# A minibinder on the surface of a TrmB-family protein

The binder covers a mostly helical surface of the target, a transcription regulator TrmB N-terminal domain-containing protein. This surface is rich in aliphatic and aromatic side chains, with charged residues at its margins and a short strand along one edge. The 83-residue binder meets it with a strand of its own and two helices joined by a long acidic loop.

Target sequence: MENFVERRFVSREKRRKEKFIPMKVLYTYLFIDDYYTQMLQSTKIMVKRDYIGDIEKALTEEKKTAELLNVILGFLNFKPVEIKIYNLLLTSSLTIKQIQNLLNLSERTIRKYIQRLDQKGFIIKRVEAGKRLKYVYTAVPIQEAWKKVKGKIREILDEITRVLEIKSAQFY

Starting binder: QQYVVLSQQEQDILILKIFYFLIVMVKMLAKNSGGEEEEEEDDDDDDDDDDDDDEEIELSEEEMKMIIKMARFFIPILEALLQ

This is the structural model for those sequences.
């Protein structure tokens, strides 16, 4: 009986990005907030910033993918200025001077964060010909940014796995 | 052996929630083990986050084992979602 209903649901929404997920993942999706709350209560820890709540707020307000991306960039230690620059460059191709003027920040500060974003692969530098050659910057598209974010999460997850192996060995 | 289908948005939500949960658990374990080194923070940057104070947490051995067990439960789920 239950398999019949699940089959109909799958056939209706088989888009290119859907995945078939084991039931334990579904239980995680439905109950992860309860697990998180119970962990905090049992350890009596209070987190200063509630990133889970930020994600839920963005989703309940039906925000676009870009706003959810901004939340996760914060998780990944992107500075607020970096996130502002990235979002500014999503809508415009700008020079360092133009970014400096729009954000009212020093050239050194803007170059610092432009270099960080470039090294992370979140912006593209181009040379534009005119009276003189100048560098113009633009952001990679949101979909490419999401791919990079997931890749970075994967790298951090590998580090977490190694840390947990070390911590587990300390009890033996 | 049963499966369900999650949309891409549902998968992304789950990725973020599990990842944040894992980060919190690892920070708890690191604080209980002593000091941490942060070379990434530059103080000539004007962030409004006025407090990086991670309160020291005293965890019993049982609590640490529980946190490790929960983290190990979630890691393969996150790995599958990231594929």
């Amino acid at each position: 009986m239950e398999n019949f209903v699940e089959r109909r649901f799958v056939s209706r929404e088989k888009r290119r990005k859907e995945k078939f997920i084991p039931m334990k993942v579904l239980y995680t999706y439905l109950f992860i907030d309860d697990y998180y709350t119970q962990m905090l209560q049992s350890t009596k820890i209070m987190v200063k910033r509630d990133y889970i709540g930020d994600i839920e707020k963005a989703l309940t307000e039906e925000k676009k993918t870009a706003e959810l991306l901004n939340v996760i960039l914060g998780f990944l230690n992107f500075k607020p200025v970096e996130i502002k620059i990235y979002n500014l460059l999503l809508t415009s191709s700008l020079t360092i001077k133009q970014i400096q003027n729009l954000l009212n920040l020093s050239e050194r500060t803007i170059r610092k964060y432009i270099q960080r974003l470039d090294q992370k692969g979140f912006i593209i530098k181009r040379v534009e010909a005119g009276k003189r050659l100048k560098y113009v910057y633009t952001a990679v598209p949101i979909q490419e940014a999401w791919k990079k974010v997931k890749g970075k999460i994967r790298e951090i997850l590998d580090e977490i796995t190694r840390v947990l192996e070390i911590k587990s060995a300390q009890f033996y | 052996q049963q499966y369900v289908v999650l949309s891409q948005q549902e998968q992304d939500i789950l990725i973020l929630k599990i990842f944040y949960f894992l980060i919190v658990m690892v920070k708890m374990l690191a604080k209980n083990s002593g000091g941490e080194e942060e070379e990434e923070e530059d103080d000539d940057d004007d962030d409004d986050d006025d407090d990086d104070d991670d309160e020291e947490i005293e965890l019993s051995e049982e609590e640490m084992k529980m946190i490790i067990k929960m983290a190990r439960f979630f890691i393969p789920i996150l790995e599958a979602l990231l594929q």

All structures and effects on binding described here come from computation rather than experiment. Each mutant is compared with the parent sequence, the best design so far, and replaces it only if predicted binding improves. Mutations are always in the binder.

## The two helices and their margins

The first mutant changes S to D at position 33, where the serine hydrogen bonds to target K167. Predicted binding is about the same, so the parent sequence stays. The aspartate forms a salt bridge with K167, but at the end of a helix, the charges may give up as much in contact with water as they gain from pairing.

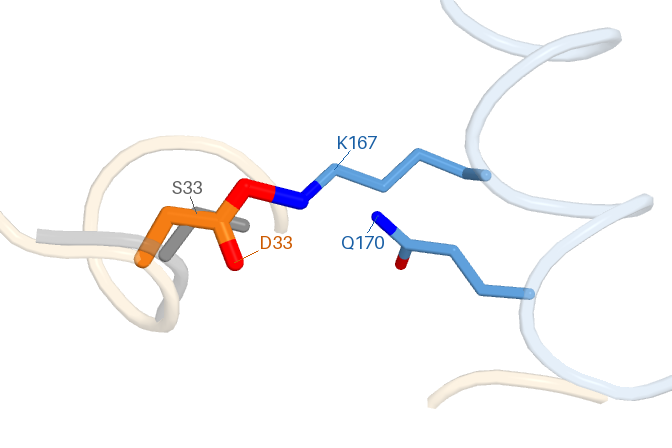
S to D at position 33 beside target K167 and Q170, with the old side chain gray, the new one orange and target residues blue. Here and below, any dashes link polar atoms that lie close in one sampled model; some don't hold up in repeat predictions, and the text doesn't count them.

The next mutant combines D to T at position 12, V to N at 26, A to V at 30 and L to R at 81. In the parent sequence, D12 forms a salt bridge with target K150, V26 rests on target I160, A30 has no steady partner, and the backbone of L81 hydrogen bonds to target K19. Predicted binding is far weaker, and the model cannot place the binder reliably. Losing a charge pair, putting an amide against isoleucine or bringing arginine near lysines could each contribute.

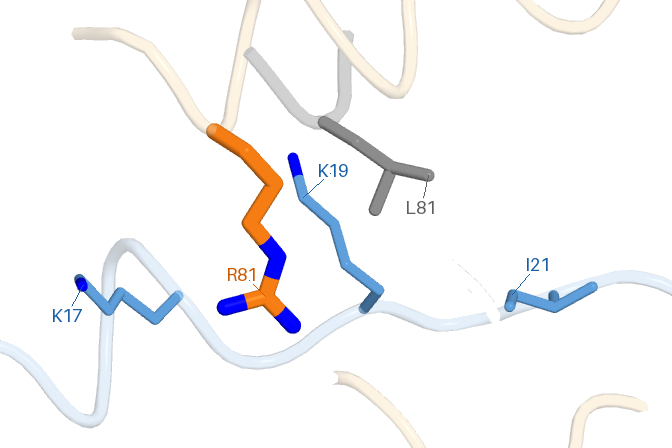
L to R at position 81, with target K17, K19 and I21.

Along the second helix, a mutant makes E to G at position 61, L to I at 78, E to D at 79 and L to Y at 82. The original residues lie against target F171 (from position 61), L157 (from 78 and 79), and I153 and R154 (from 82). The result is much weaker predicted binding, with no dependable bound structure. Glycine may loosen the helix and the reshaped side chains may fit poorly, but these effects cannot be separated.

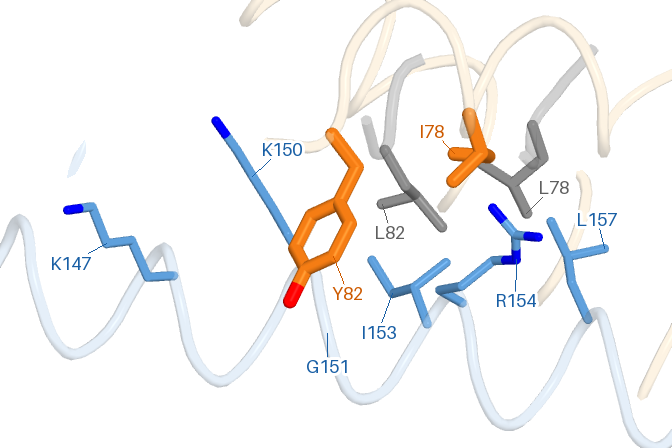
L to Y at position 82 and L to I at 78, with target K150, I153, R154 and L157.

A single mutation, A to F at position 71, replaces a methyl group that sits against target L164. This alone makes predicted binding far weaker and leaves the binder's placement uncertain. The helices probably approach too closely here to admit a ring.

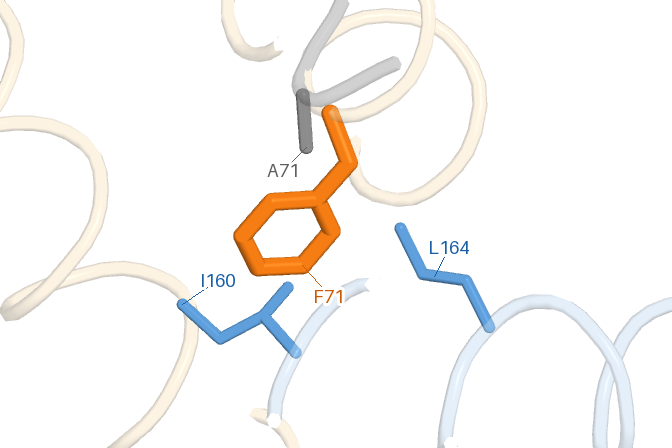
A to F at position 71, with target I160 and L164.

## Around target V25, T28 and Y29

One mutant brings together L to A at position 6, I to F at 18, M to Y at 66 and I to W at 77. Binder L6 pairs its backbone with target K19 and touches target I21. Binder I18 contacts target T28 and I32, while M66 grazes target S42 and I77 covers target V25. Predicted binding becomes much weaker, and no convincing complex emerges. The new rings may crowd the interface, or alanine may leave a gap beside I21.

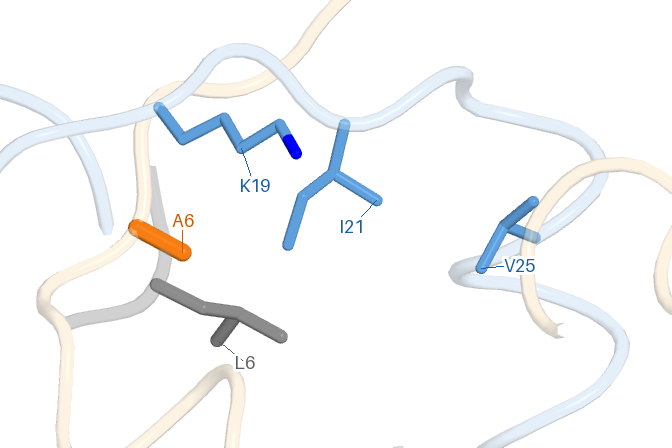
L to A at position 6, with target K19, I21 and V25.

Another makes I to V at position 18, A to L at 30 and I to Q at 77, exchanging the isoleucines on target T28, I32 and V25 and an alanine with no steady contact. Predicted binding hardly moves. Binder V18 and Q77 now touch target Y29, which also hydrogen bonds to the Q77 backbone, and binder L30 brushes target V163 and K167. The new contacts may offset those given up.

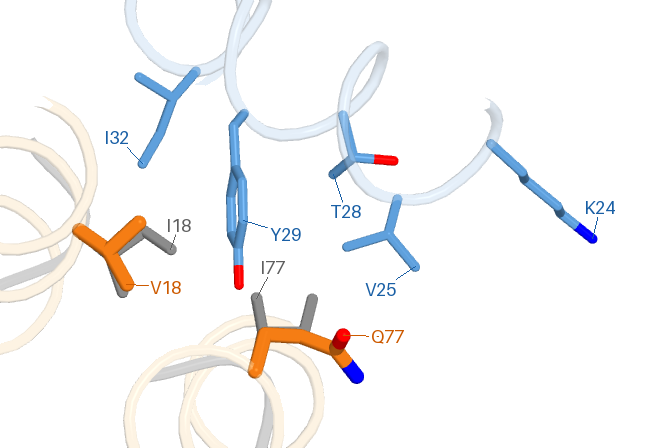
I to Q at position 77 and I to V at 18, with target V25, T28, Y29 and I32.

## The second helix against target L157 and M39

With L to M at position 78, the only change is to a leucine that packs against target L157. Predicted binding is weaker. Methionine still reaches L157, but contacts elsewhere shift, and those from binder I18 to target I32 and binder V24 to target Y36 are among the losses. Leucine's branched, less flexible shape may seat the helix better.

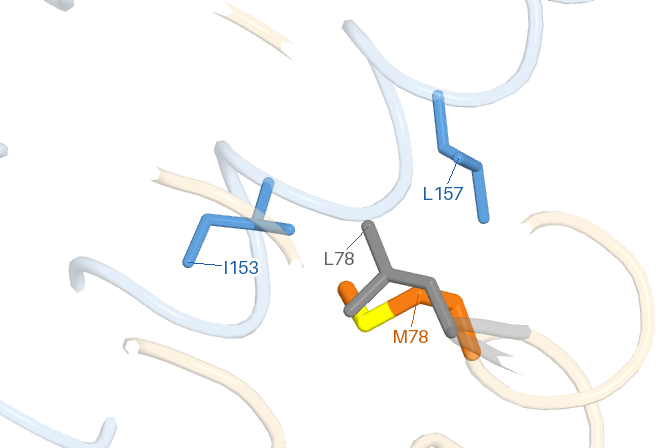
L to M at position 78, with target I153 and L157.

The mutation M to V at position 70 shortens a side chain that only skims target M39. It leaves predicted binding essentially unchanged. Valine has no consistent target contact, which suggests the methionine contributes little in this parent sequence.

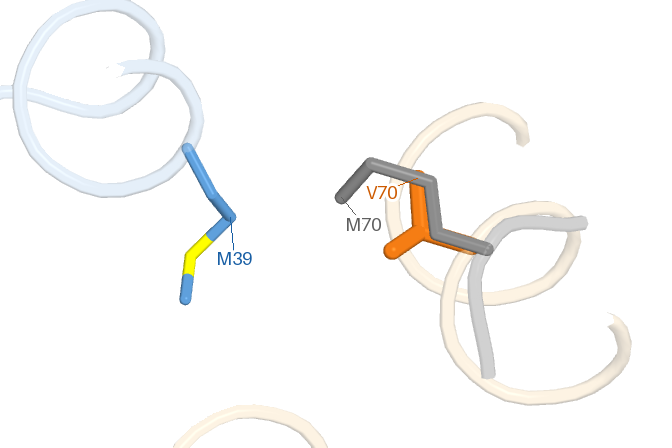
M to V at position 70, with target M39.

## The strand pair and the first helix

On the binder's strand, Y to F at position 3 removes the hydroxyl from a ring lying over target F20, I21 and P22. Predicted binding is stronger, and this mutant becomes the parent sequence. Phenylalanine keeps the same partners, so the contacts do not explain the gain, though a less polar side chain may suit this hydrophobic patch.

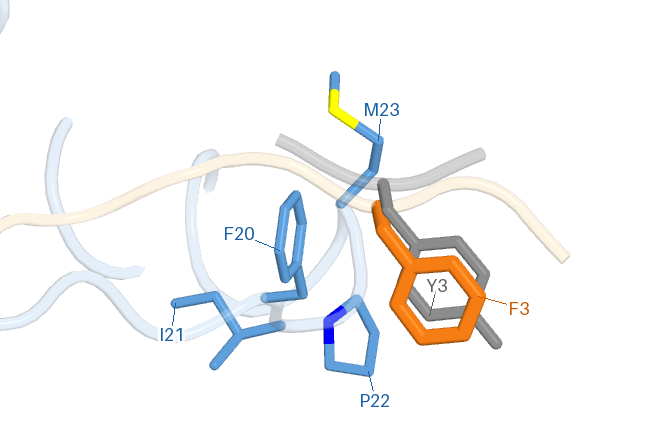
Y to F at position 3, with target F20, I21, P22 and M23.

The following mutant has V to R at position 5, L to M at 14 and E to Q at 63. Beforehand, binder V5 touches target E18 and F20, binder L14 touches target T28 and Y29, and binder E63 just reaches target S42. Together they make predicted binding stronger, and all three are carried forward. Arginine keeps valine's partners and adds a salt bridge to E18, methionine spans target I21 and Y29, and glutamine hydrogen bonds to S42. Any of these could account for the gain.

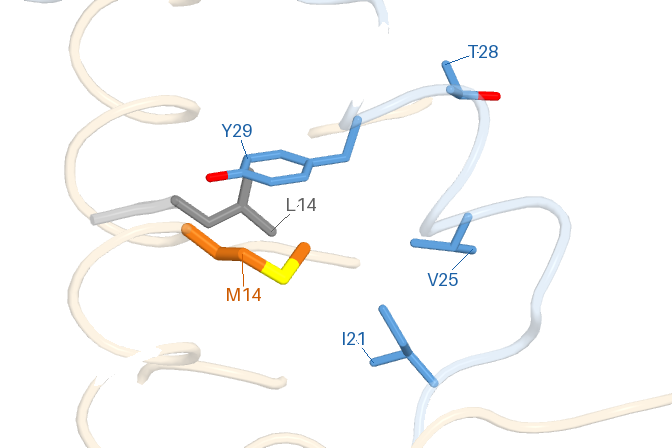
L to M at position 14, with target I21, V25, T28 and Y29.

Next come Q to Y at position 9, M to V at 14, Y to Q at 20 and Q to N at 83. Binder Q9 grazes target L59, M14 spans target I21 and Y29, and the Q83 backbone bonds to target K19. Binder Y20 hydrogen bonds to target Y36 and nestles among it and target Y51, I52 and F75. Predicted binding turns out far weaker. The new Y9 touches target L68 and N83 keeps its backbone bond, but V14 loses I21, and Q20 loses Y36 while bonding to the I52 backbone. The shortened reach at 14 or a polar amide amid aromatic rings may be costly, though neither is tested alone.

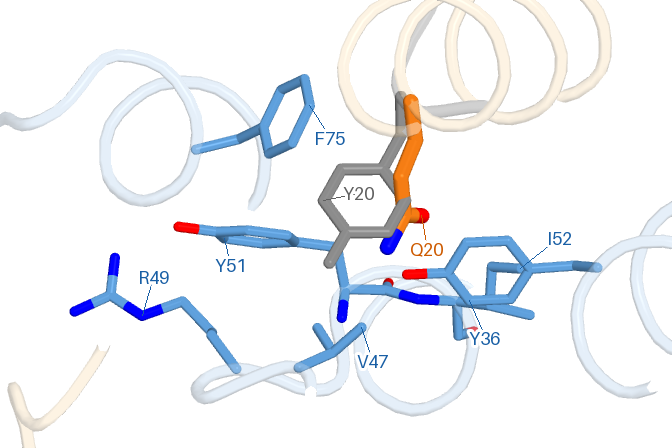
Y to Q at position 20, with target Y36, Y51, I52 and F75.

A further mutant makes F to L at position 3, F to Y at 74 and I to V at 75. These residues contact target F20, I21 and P22 (from position 3), T28, Y29 and I32 (from 74), and L157 (from 75). There is no clear change in predicted binding. Binder L3 gives up I21, and V75 retains L157. Binder Y74 keeps I32 and hydrogen bonds to the T28 backbone, perhaps compensating for lost packing.

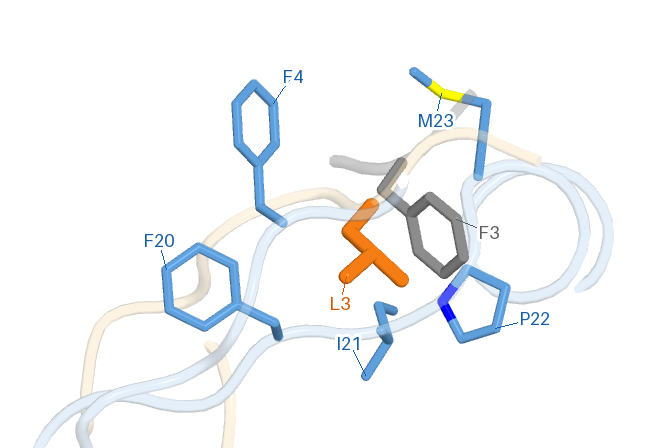
F to L at position 3, with target F20, I21 and P22.

Now Q to P at position 2 accompanies Y to G at 20, E to K at 36 and E to D at 61. Binder Q2 pairs its backbone with target M23, Y20 occupies the aromatic cluster around target Y36, E36 has no steady partner, and E61 touches target F171. This combination gives stronger predicted binding and becomes the parent sequence. Proline keeps the backbone bond and packs against M23, D61 retains F171, and K36 remains free. Glycine has little contact with the cluster, but binder L16 gains a backbone hydrogen bond to target Y51 and binder F19 reaches target F75. Removing the ring may let the helix settle closer, although no mutation can be credited individually.

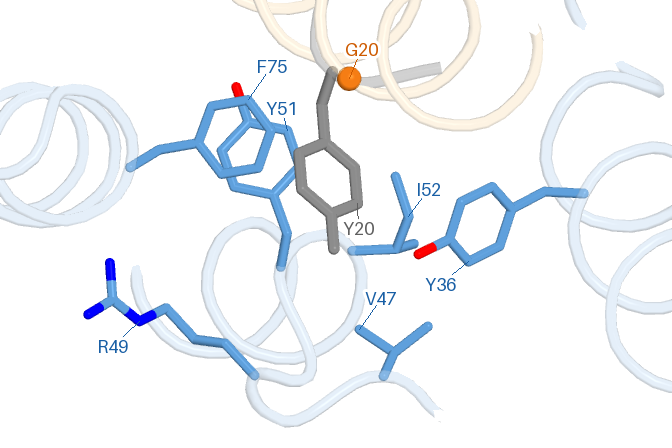
Y to G at position 20, with target Y36, Y51, I52 and F75.

## Charged residues on the helices and loop

This mutant carries K to T at position 17, K to M at 65 and M to Q at 70. Binder K17 runs along target Y29, I32 and I55 and forms salt bridges with target D33 and E56. Binder K65 touches target F171, and M70 now rests on target Y35. Predicted binding is much weaker. Threonine keeps Y29 and I32 but loses I55 and the salt bridges, while M65 retains F171 and Q70 only brushes Y35. The lost charge pairing is the likeliest cause, though the other mutations may contribute.

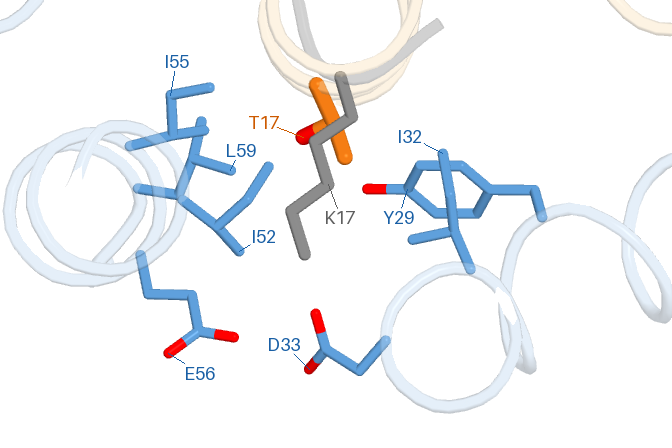
K to T at position 17, with target Y29, I32, D33, I55 and E56.

In the acidic loop, E to L at position 40 replaces a glutamate in marginal contact with target N77. Predicted binding stays about level, and the parent sequence is retained. Leucine finds no steady partner, probably because this part of the loop is mobile.

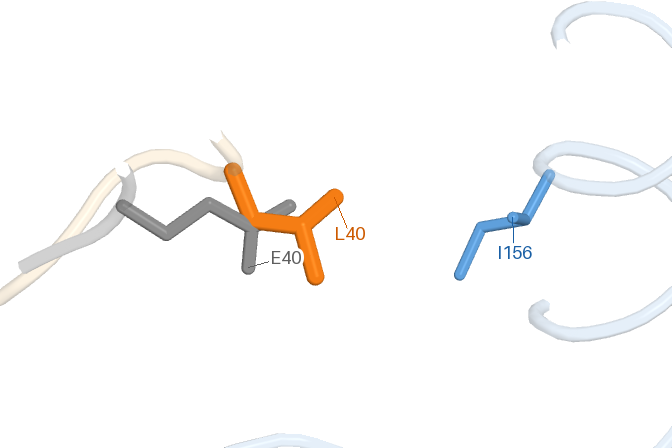
E to L at position 40, with target I156 and the old binder laid onto the new pose.

## What the target asks of a binder

The best design overall: QPFVRLSQQEQDIMILKIFGFLIVMVKMLAKNSGGKEEEEEDDDDDDDDDDDDDEEIELSDEQMKMIIKMARFFIPILEALLQ

It carries P2, F3, R5, M14, G20, K36, D61 and Q63. Its predicted binding is far stronger than that of the starting binder, and its interface is modelled with confidence.

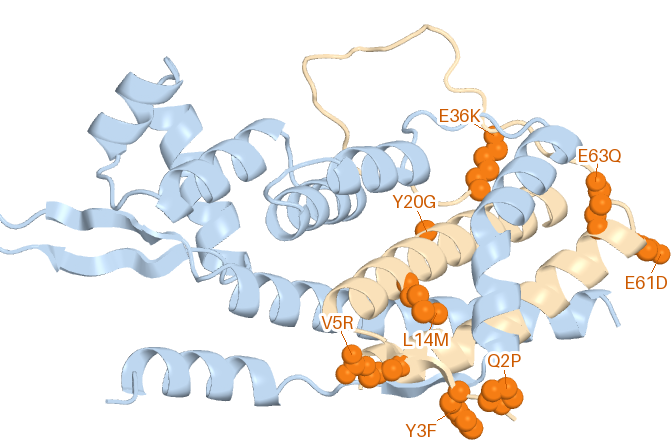
The final complex, with the target pale blue, the binder pale orange and side chains that differ from the start as orange spheres.

The predictions favor a binder strand whose backbone at positions 2, 4 and 6 pairs with target M23, I21 and K19, with a nonpolar side chain at 3 over target F20 and P22. In the helices, the best design places hydrophobic residues at 14, 16, 19, 21, 28, 68, 74 and 82. Single mutations support phenylalanine over tyrosine at 3, a small residue at 71 against target L164, and leucine over methionine at 78 against target L157.

Evidence from combined mutations is less certain. It favors complementary charges, with binder K17 facing target D33 and E56, binder R5 facing target E18, and binder D12 facing target K150. It also favors a long hydrophobic side chain at 14 and shows that position 20 can do without a ring. The predictions argue against bulk at 71 and caution against removing those charge pairs, and they show no clear reward for a salt bridge from position 33 or a hydrophobic residue at 40.